Side-chain swaps in an antibody against a Stenotrophomonas protein

The target is a carboxypeptidase regulatory-like domain-containing protein from Stenotrophomonas.

Target sequence: MAALVLWLAAGIASAAQVRGRVDFYGPSGVFPMVNAQVMLCAAPGACPAATVTGADGMYYLQIPPGNYLLVINGMTKQQLQVPNVPLFDVPPLPGNR

Starting antibody Fv, with heavy (H:) and light (L:) chains each numbered sequentially: VH: QVQLKQSDAELVKPGASVKISCKASGYTFTEYLMHWVKQKPEQGLDWIGYIHPGNGLTKYNEKFKDKVTLTADKSSSTASMHLNSLTSEDSAVYFCKRGWGETDYWGQGTTLTVSS VL: DILMTQSHKFMSTSVGDRVSITCKASQDVGDELAWYQQKPGRSPKVLIYSASSRFTGVPDRFTGSGSGTDFTLTISNVQSEDLTDYFCQQSDDLPFTFGVGTKLELK

Computed backbone of the complex, before any changes:
């Protein structure tokens, strides 16, 4: 089992884990946004990686190094240059504005 | 070459349900959002929602969320839209479309007629 | 929802002329604006995305301009095949919304 998984992983180009937090900006303050959709898109609507945030507002994506659009809840938030590193932290972003 | 082939026109009775399909080819189906759009004569176009076929994530226009369910089947590269509790207001041409902007591509449309 | 207004439902022109079709958004959408062409019985076809970027294969007589709330599709040297419907669409916020369209007709 583990050996087969390693074979498949070795056939893939390098990938970074991209992680960050999505926040809800409300009248009472800023809180983690649960179940926010987060996508990394090579172009509008071309999104090889997508996930949702957990209870802590955190998301985790796997993607090769490159330039992407960071899309939260269907809205493009910023361009993101993903470097060739094992782990890349993205600063927190609002999911509701 | 990108192709989006939609299912044939449907004539259905009020209260029934229908599934409109959109078979994709010529690109990596799981990596592109599939959108659905409703067009009524002289009323223009309404965005229904999208699905990410890779993981099933959906987003709906609020006006359609109780009417429409979007699904995708990775093994057949087919996105589907299920419409429930049909009324004459659901009579329209429905399009699947890939992405937007530089990745935009439209299916040929499926005409739905709801008639008693 | 962002309202997209095309002030003219119909516009008259002649082959060889220059015509401009306008679209106004009810709030600032930046450059997240596309123009579509649709012929009767056919699906829409994107002409312009990101307000001014021409889609692959679209003739250079089609030009998009504007940003924020005011957008224009300009057709120079109008051809007979251009006498059809044109829609704007914003992609800045969900739900995506469309103008009701402008039909370009022979004068």
């Amino acid at each position: 089992m583990a050996a087969l998984v390693l074979w498949l992983a070795a056939g893939i180009a390098s990938a970074a884990q991209v992680r960050g937090r999505v926040d809800f900006y409300g009248p009472s303050g800023v809180f983690p946004m649960v179940n926010a959709q987060v996508m990394l898109c090579a172009a509008p609507g071309a999104c090889p990686a997508a996930t949702v945030t957990g209870a802590d507002g955190m998301y985790y994506l796997q993607i090769p190094p490159g330039n992407y659009l960071l899309v939260i809840n269907g809205m493009t938030k910023q361009q993101l240059q993903v470097p060739n590193v094992p782990l890349f932290d993205v600063p927190p972003l609002p999911g509701n504005r | 070459q990108v192709q989006l082939k939609q299912s044939d026109a449907e004539l259905v009775k009020p209260g029934a349900s229908v599934k409109i399909s959109c078979k994709a080819s010529g690109y990596t189906f799981t990596e592109y959002l599939m959108h659905w759009v409703k067009q009524k004569p002289e009323q223009g176009l309404d965005w229904i929602g999208y699905i990410h076929p890779g993981n099933g994530l959906t987003k709906y226009n609020e006006k359609f969320k109780d009417k429409v369910t979007l699904t995708a089947d990775k093994s057949s590269s087919t996105a589907s839209m299920h419409l429930n509790s049909l009324t004459s207001e659901d009579s329209a041409v429905y399009f699947c479309k890939r992405g937007w902007g530089e990745t935009d591509y439209w299916g040929q449309g499926t005409t739905l007629t709801v008639s008693s | 929802d962002i309202l997209m207004t095309q002030s003219h439902k119909f516009m008259s022109t002649s082959v060889g002329d220059r015509v401009s079709i306008t679209c106004k958004a009810s709030q600032d959408v930046g450059d997240e604006l596309a123009w579509y062409q649709q012929k009767p019985g056919r699906s829409p076809k994107v002409l312009i995305y990101s307000a001014s970027s021409r889609f692959t294969g679209v003739p250079d007589r089609f030009t998009g301009s504007g940003s924020g709330t005011d957008f224009t599709l300009t057709i120079s040297n109008v051809q007979s095949e251009d006498l059809t419907d044109y829609f704007c669409q914003q992609s800045d916020d969900l739900p995506f919304t469309f103008g009701v369209g402008t039909k370009l007709e022979l004068k």

Every structure and binding outcome here is predicted by computation rather than measured.

The first step is H:Y50W, in CDR-H2, where the tyrosine hydrogen-bonds to target Q37 and rests against target M39. Against the starting design, our first incumbent, the variant loses heavily on predicted affinity. No reliable bound structure emerges. The larger indole probably cannot reproduce the tyrosine's fit or its hydrogen bond.

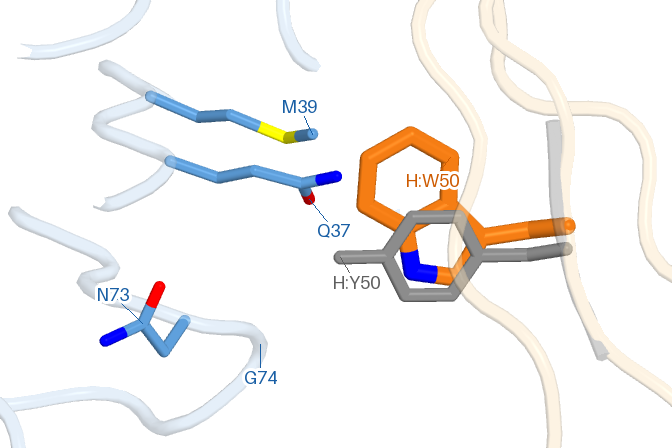
H:Y50W is overlaid on the earlier pose near target Q37, M39, N73 and G74, with the old side chain gray, the new one orange and target residues blue. Throughout, dashed lines are the polar contacts of just the one model drawn; a bond that most other predictions lack is treated as absent in the text.

H:D104E lengthens a CDR-H3 aspartate that has no steady contact with the target. This binder is predicted to bind more weakly than the incumbent. The glutamate finds no partner either. Elsewhere, H:K59 gains contact with target Q37 and N73 while H:W100 loses target G45, which does not clearly explain the decline.

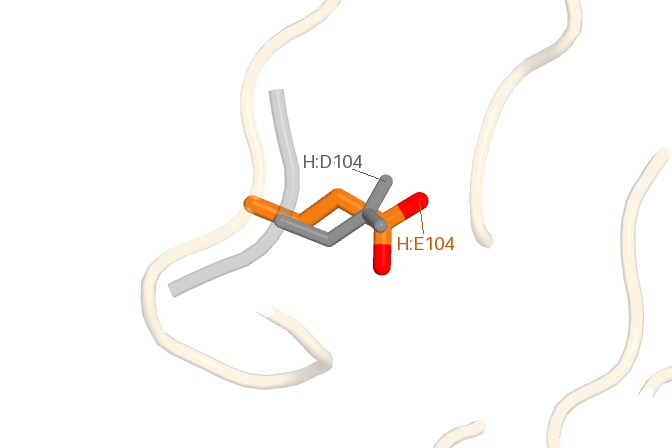
H:D104E is shown with no target residue nearby.

L:F96R replaces a CDR-L3 phenylalanine that makes no lasting contact with the target. The prediction is an improvement, and the variant becomes the incumbent. The arginine has no steady partner at this stage. H:K59 gains target N73 and H:W100 loses target G45, but both shifts also accompany H:D104E, so the contacts leave the gain unexplained.

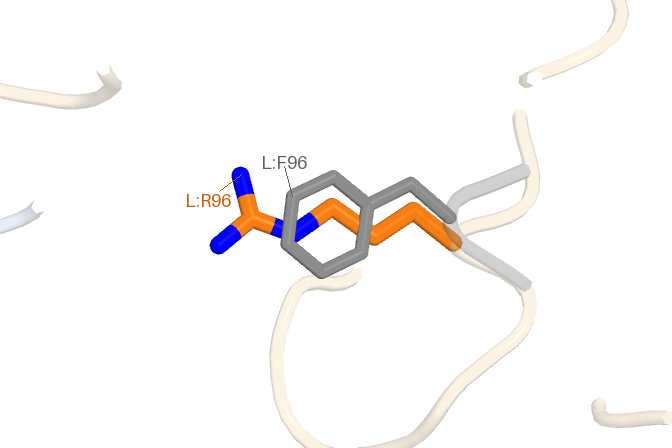
L:F96R is shown with no target residue close enough to draw.

H:Y50F removes the hydroxyl from the tyrosine that bonds to target Q37 and now touches both M39 and G74. With it installed, the binder is expected to prove far inferior. The complex cannot be modelled with confidence. Since the ring is retained, the hydroxyl and its hydrogen bond are probably what matter.

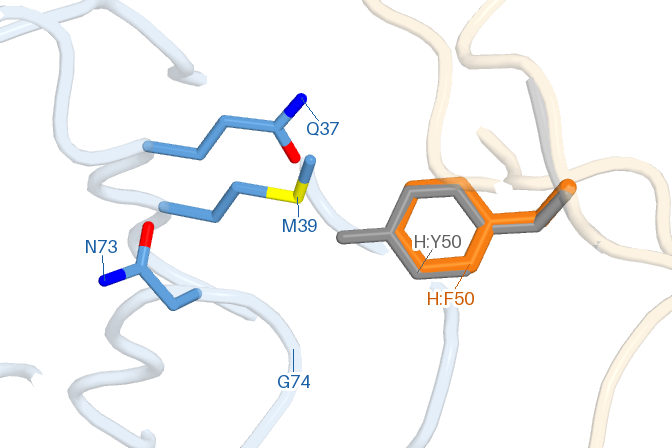
H:Y50F is overlaid near target Q37, M39, N73 and G74.

The next step pairs H:L57S with H:G99S. The CDR-H2 leucine lies across target strand residues Q37, T51 and V52, while the CDR-H3 glycine grazes target P44 and G45. In predicted binding, the pair falls far below the incumbent. No dependable pose results. Lost nonpolar contact at H:57 or crowding at H:99 could be responsible.

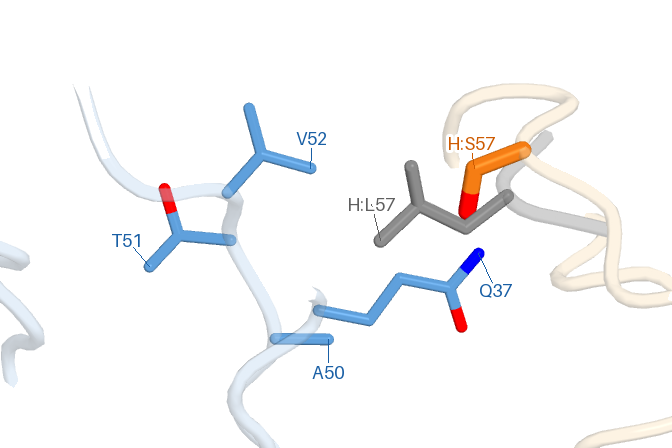
H:L57S is overlaid near target Q37, A50, T51 and V52.

H:W100L and H:G101N change neighbors in CDR-H3, where the tryptophan touches target P44 and the glycine has no steady partner. Against the incumbent, this variant wins on predicted affinity, and both swaps are carried forward with L:F96R. Both new residues contact P44. Two moderate side chains may fit around the proline ring better than one bulky one, though neither swap can be credited alone.

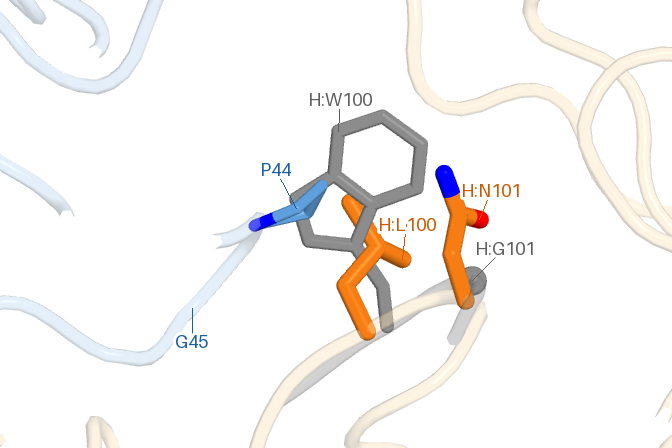
H:W100L and H:G101N are shown beside target P44 and G45.

H:Y32V comes with H:T103L. The CDR-H1 tyrosine leans on target A46, and the CDR-H3 threonine hydrogen-bonds to the backbone of target P44. This binder is computed to bind much more weakly than the incumbent. Both new residues touch A46, but the hydrogen bond is gone, H:L57 loses target Q37 and H:E102 loses target P44. Leucine's lack of a hydroxyl is a plausible cause, although the valine may contribute.

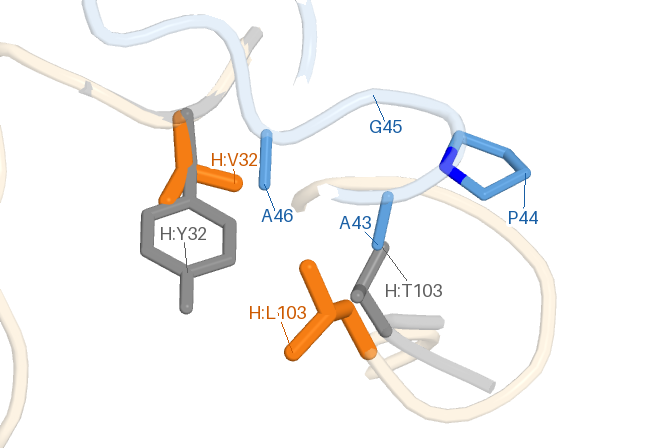
H:T103L and H:Y32V are shown along target A43 through A46.

H:Y50H and H:H52Y exchange two CDR-H2 rings. The tyrosine engages target Q37, M39 and G74, while the histidine touches target M39 and A50 and hydrogen-bonds to the C47 backbone. The predicted result is a large setback. The model finds no convincing placement, perhaps because each new ring holds its polar group at an unsuitable distance.

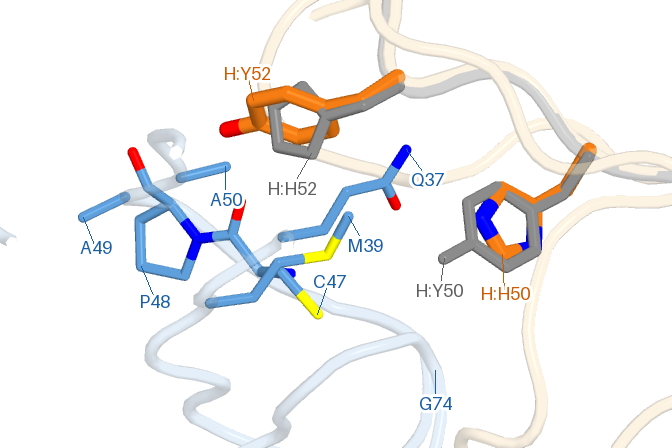
H:H52Y and H:Y50H are overlaid near target Q37, M39, C47, A50 and G74.

H:N101E and H:E102D alter two CDR-H3 residues that sit against target P44. With both installed, the binder is expected to be much weaker. H:D102 still touches P44, but H:E101 does not, H:T103 loses its hydrogen bond and H:K59 leaves target N73. Adjacent negative charges may unsettle the loop beside this nonpolar proline, and the shortened side chain may also matter.

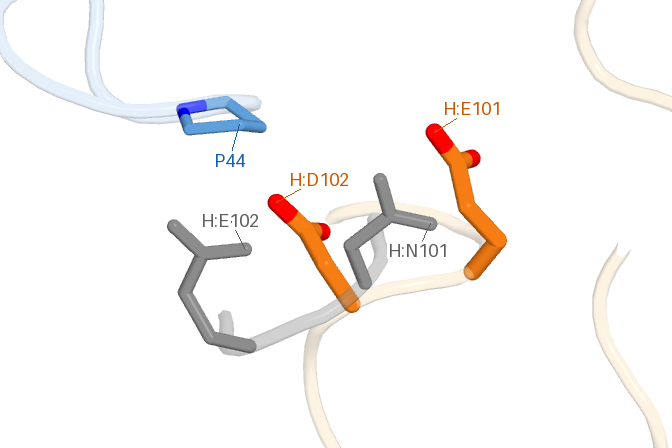
H:E102D and H:N101E are shown by target P44, with the old binder overlaid on the new pose.

H:G99A adds a methyl group where glycine just brushes target P44 and G45. In modelled binding, this makes the binder far inferior to the incumbent. Alanine brushes the same residues, but H:E102 and H:T103 lose their hold on P44, and H:K59 loses target N73. Glycine probably provides room or a backbone shape that positions its neighbors, which would also fit the earlier serine result.

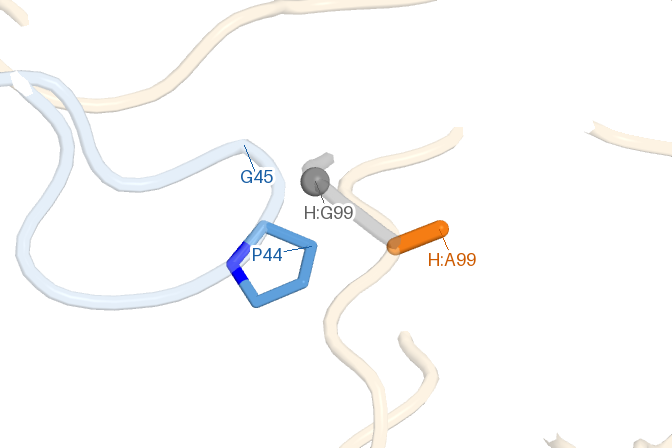
H:G99A is shown beside target P44 and G45.

H:L33A trims a CDR-H1 leucine that nestles against target M39 and G45 and shares a backbone hydrogen bond with G45. Against the incumbent, the variant loses badly on predicted affinity. Its pose is uncertain. Alanine could in principle keep the backbone bond, so the missing hydrophobic bulk is the likely cause.

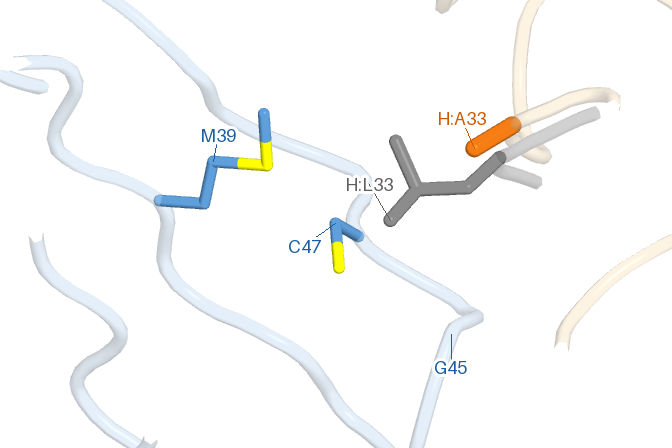
H:L33A is overlaid near target M39, G45 and C47.

H:L57F is combined with L:D93E. The leucine covers target Q37, T51 and V52, and the CDR-L3 aspartate only skims target M75. This binder is predicted to bind far more weakly than the incumbent. No trustworthy complex forms in the model. A rigid ring may fit the strand surface poorly, but the two effects cannot be separated.

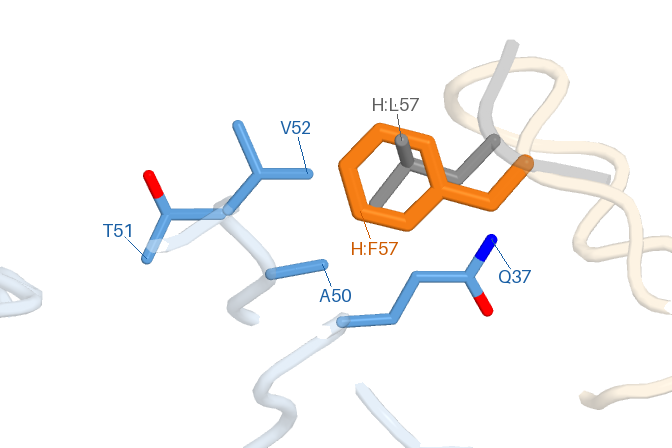
H:L57F is shown near target Q37, A50, T51 and V52.

H:Y32P and L:L94I change the tyrosine on target A46 and a CDR-L3 leucine on target G74. The computed verdict is a major setback. The binding geometry is left unresolved. Proline could distort CDR-H1, and isoleucine's branch near the backbone could hinder the approach to G74.

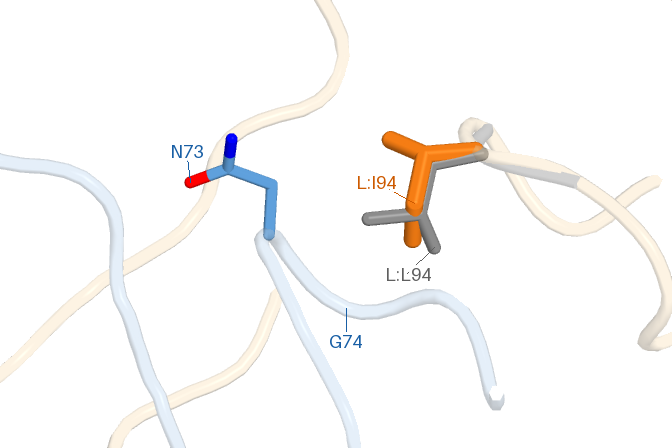
L:L94I is overlaid near target N73 and G74.

H:E31H accompanies H:E102D. The first glutamate, in CDR-H1, touches target P48 and bonds backbone to backbone with C47, while the second touches target P44. With these installed, the binder is expected to prove far inferior. Histidine keeps both contacts, but H:D102 loses P44 and H:K59 loses target N73. Both variants containing H:E102D fare poorly, casting suspicion on the shorter side chain, though it is never tested alone.

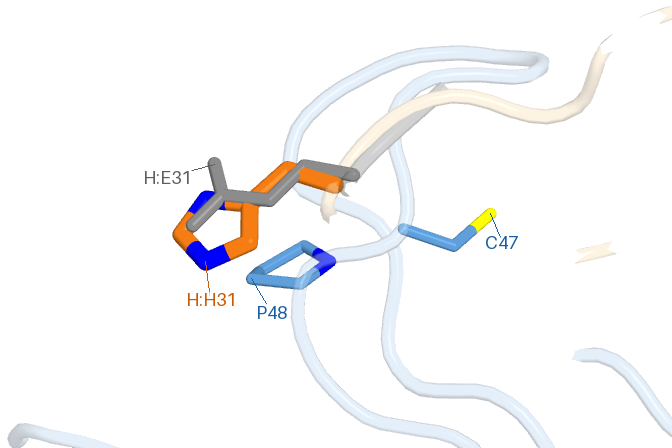
H:E31H is shown beside target C47 and P48.

L:L94G removes the side chain resting on target G74. In predicted binding, the variant ranks far below the incumbent. It has no well-defined pose. Leucine probably covers the backbone that the target's glycine leaves exposed, and replacing it with glycine may also loosen CDR-L3.

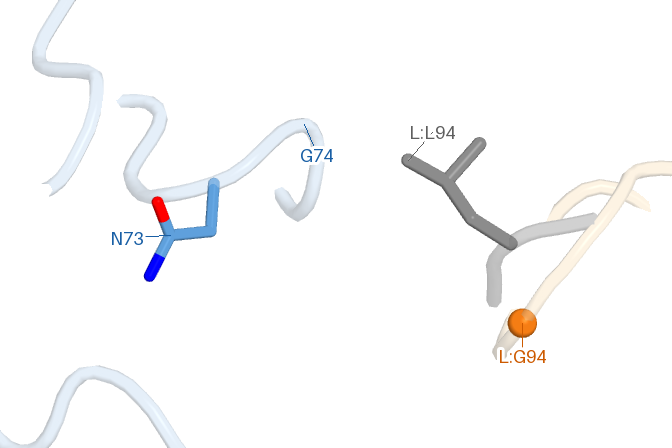
L:L94G is overlaid near target N73 and G74.

H:L57W enlarges the leucine spanning target Q37, T51 and V52. Against the incumbent, it loses on predicted affinity by a wide margin. The model cannot place it reliably. Together with the paired serine and phenylalanine swaps, this suggests a site suited to a medium-sized aliphatic side chain.

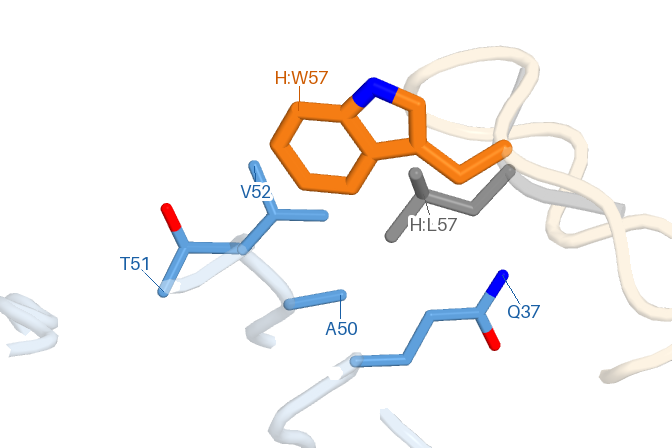
H:L57W is overlaid near target Q37, A50, T51 and V52.

H:H52Y, now alone, replaces the histidine that touches target M39 and A50 and bonds to the C47 backbone. This binder is predicted to bind much more weakly than the incumbent. No credible pose is found. Tyrosine is probably too long to preserve that bond, and this swap could by itself account for the earlier result of exchanging the rings.

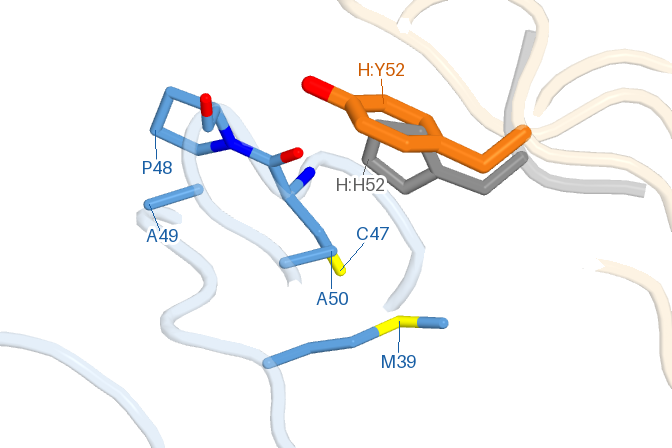
H:H52Y is overlaid near target M39, C47, P48, A49 and A50.

The best design carries L:F96R, H:W100L and H:G101N: VH: QVQLKQSDAELVKPGASVKISCKASGYTFTEYLMHWVKQKPEQGLDWIGYIHPGNGLTKYNEKFKDKVTLTADKSSSTASMHLNSLTSEDSAVYFCKRGLNETDYWGQGTTLTVSS VL: DILMTQSHKFMSTSVGDRVSITCKASQDVGDELAWYQQKPGRSPKVLIYSASSRFTGVPDRFTGSGSGTDFTLTISNVQSEDLTDYFCQQSDDLPRTFGVGTKLELK

It is predicted to bind far better than the start, with a confidently modelled interface. Here L:R96 hydrogen-bonds to the backbone of target G74, a contact not steadily present when the arginine first appears.

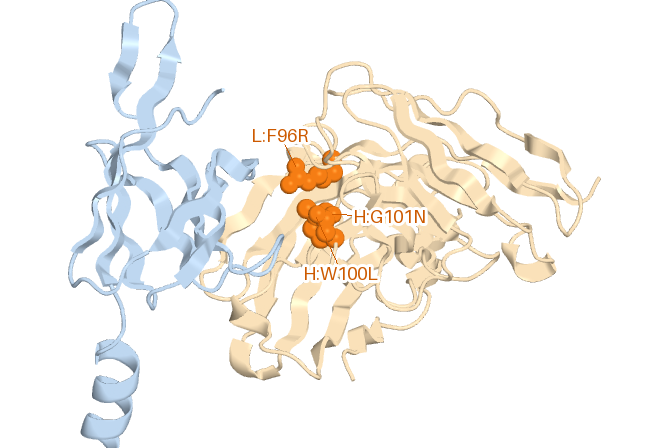
The final complex shows the target in pale blue and the binder in pale orange, with L:F96R, H:W100L and H:G101N as orange spheres.

Over the target's strands, the predictions favor closely sized side chains: tyrosine at H:50 to bond with Q37, and leucines at H:33 and H:57 to cover M39, T51 and V52. Near target G74, they favor leucine at L:94 and arginine at L:96.

Along the target loop from P44 to P48, they favor hydrogen bonds to the backbone, supplied by histidine at H:52, threonine at H:103 and the main chain of H:E31 and H:L33. Around target P44, the preferred arrangement is glycine at H:99 followed by leucine, asparagine and glutamate. They argue against larger rings at H:50, H:52 or H:57, trimming the contacting leucines, removing hydrogen-bonding hydroxyls, or adding even a methyl group at H:99.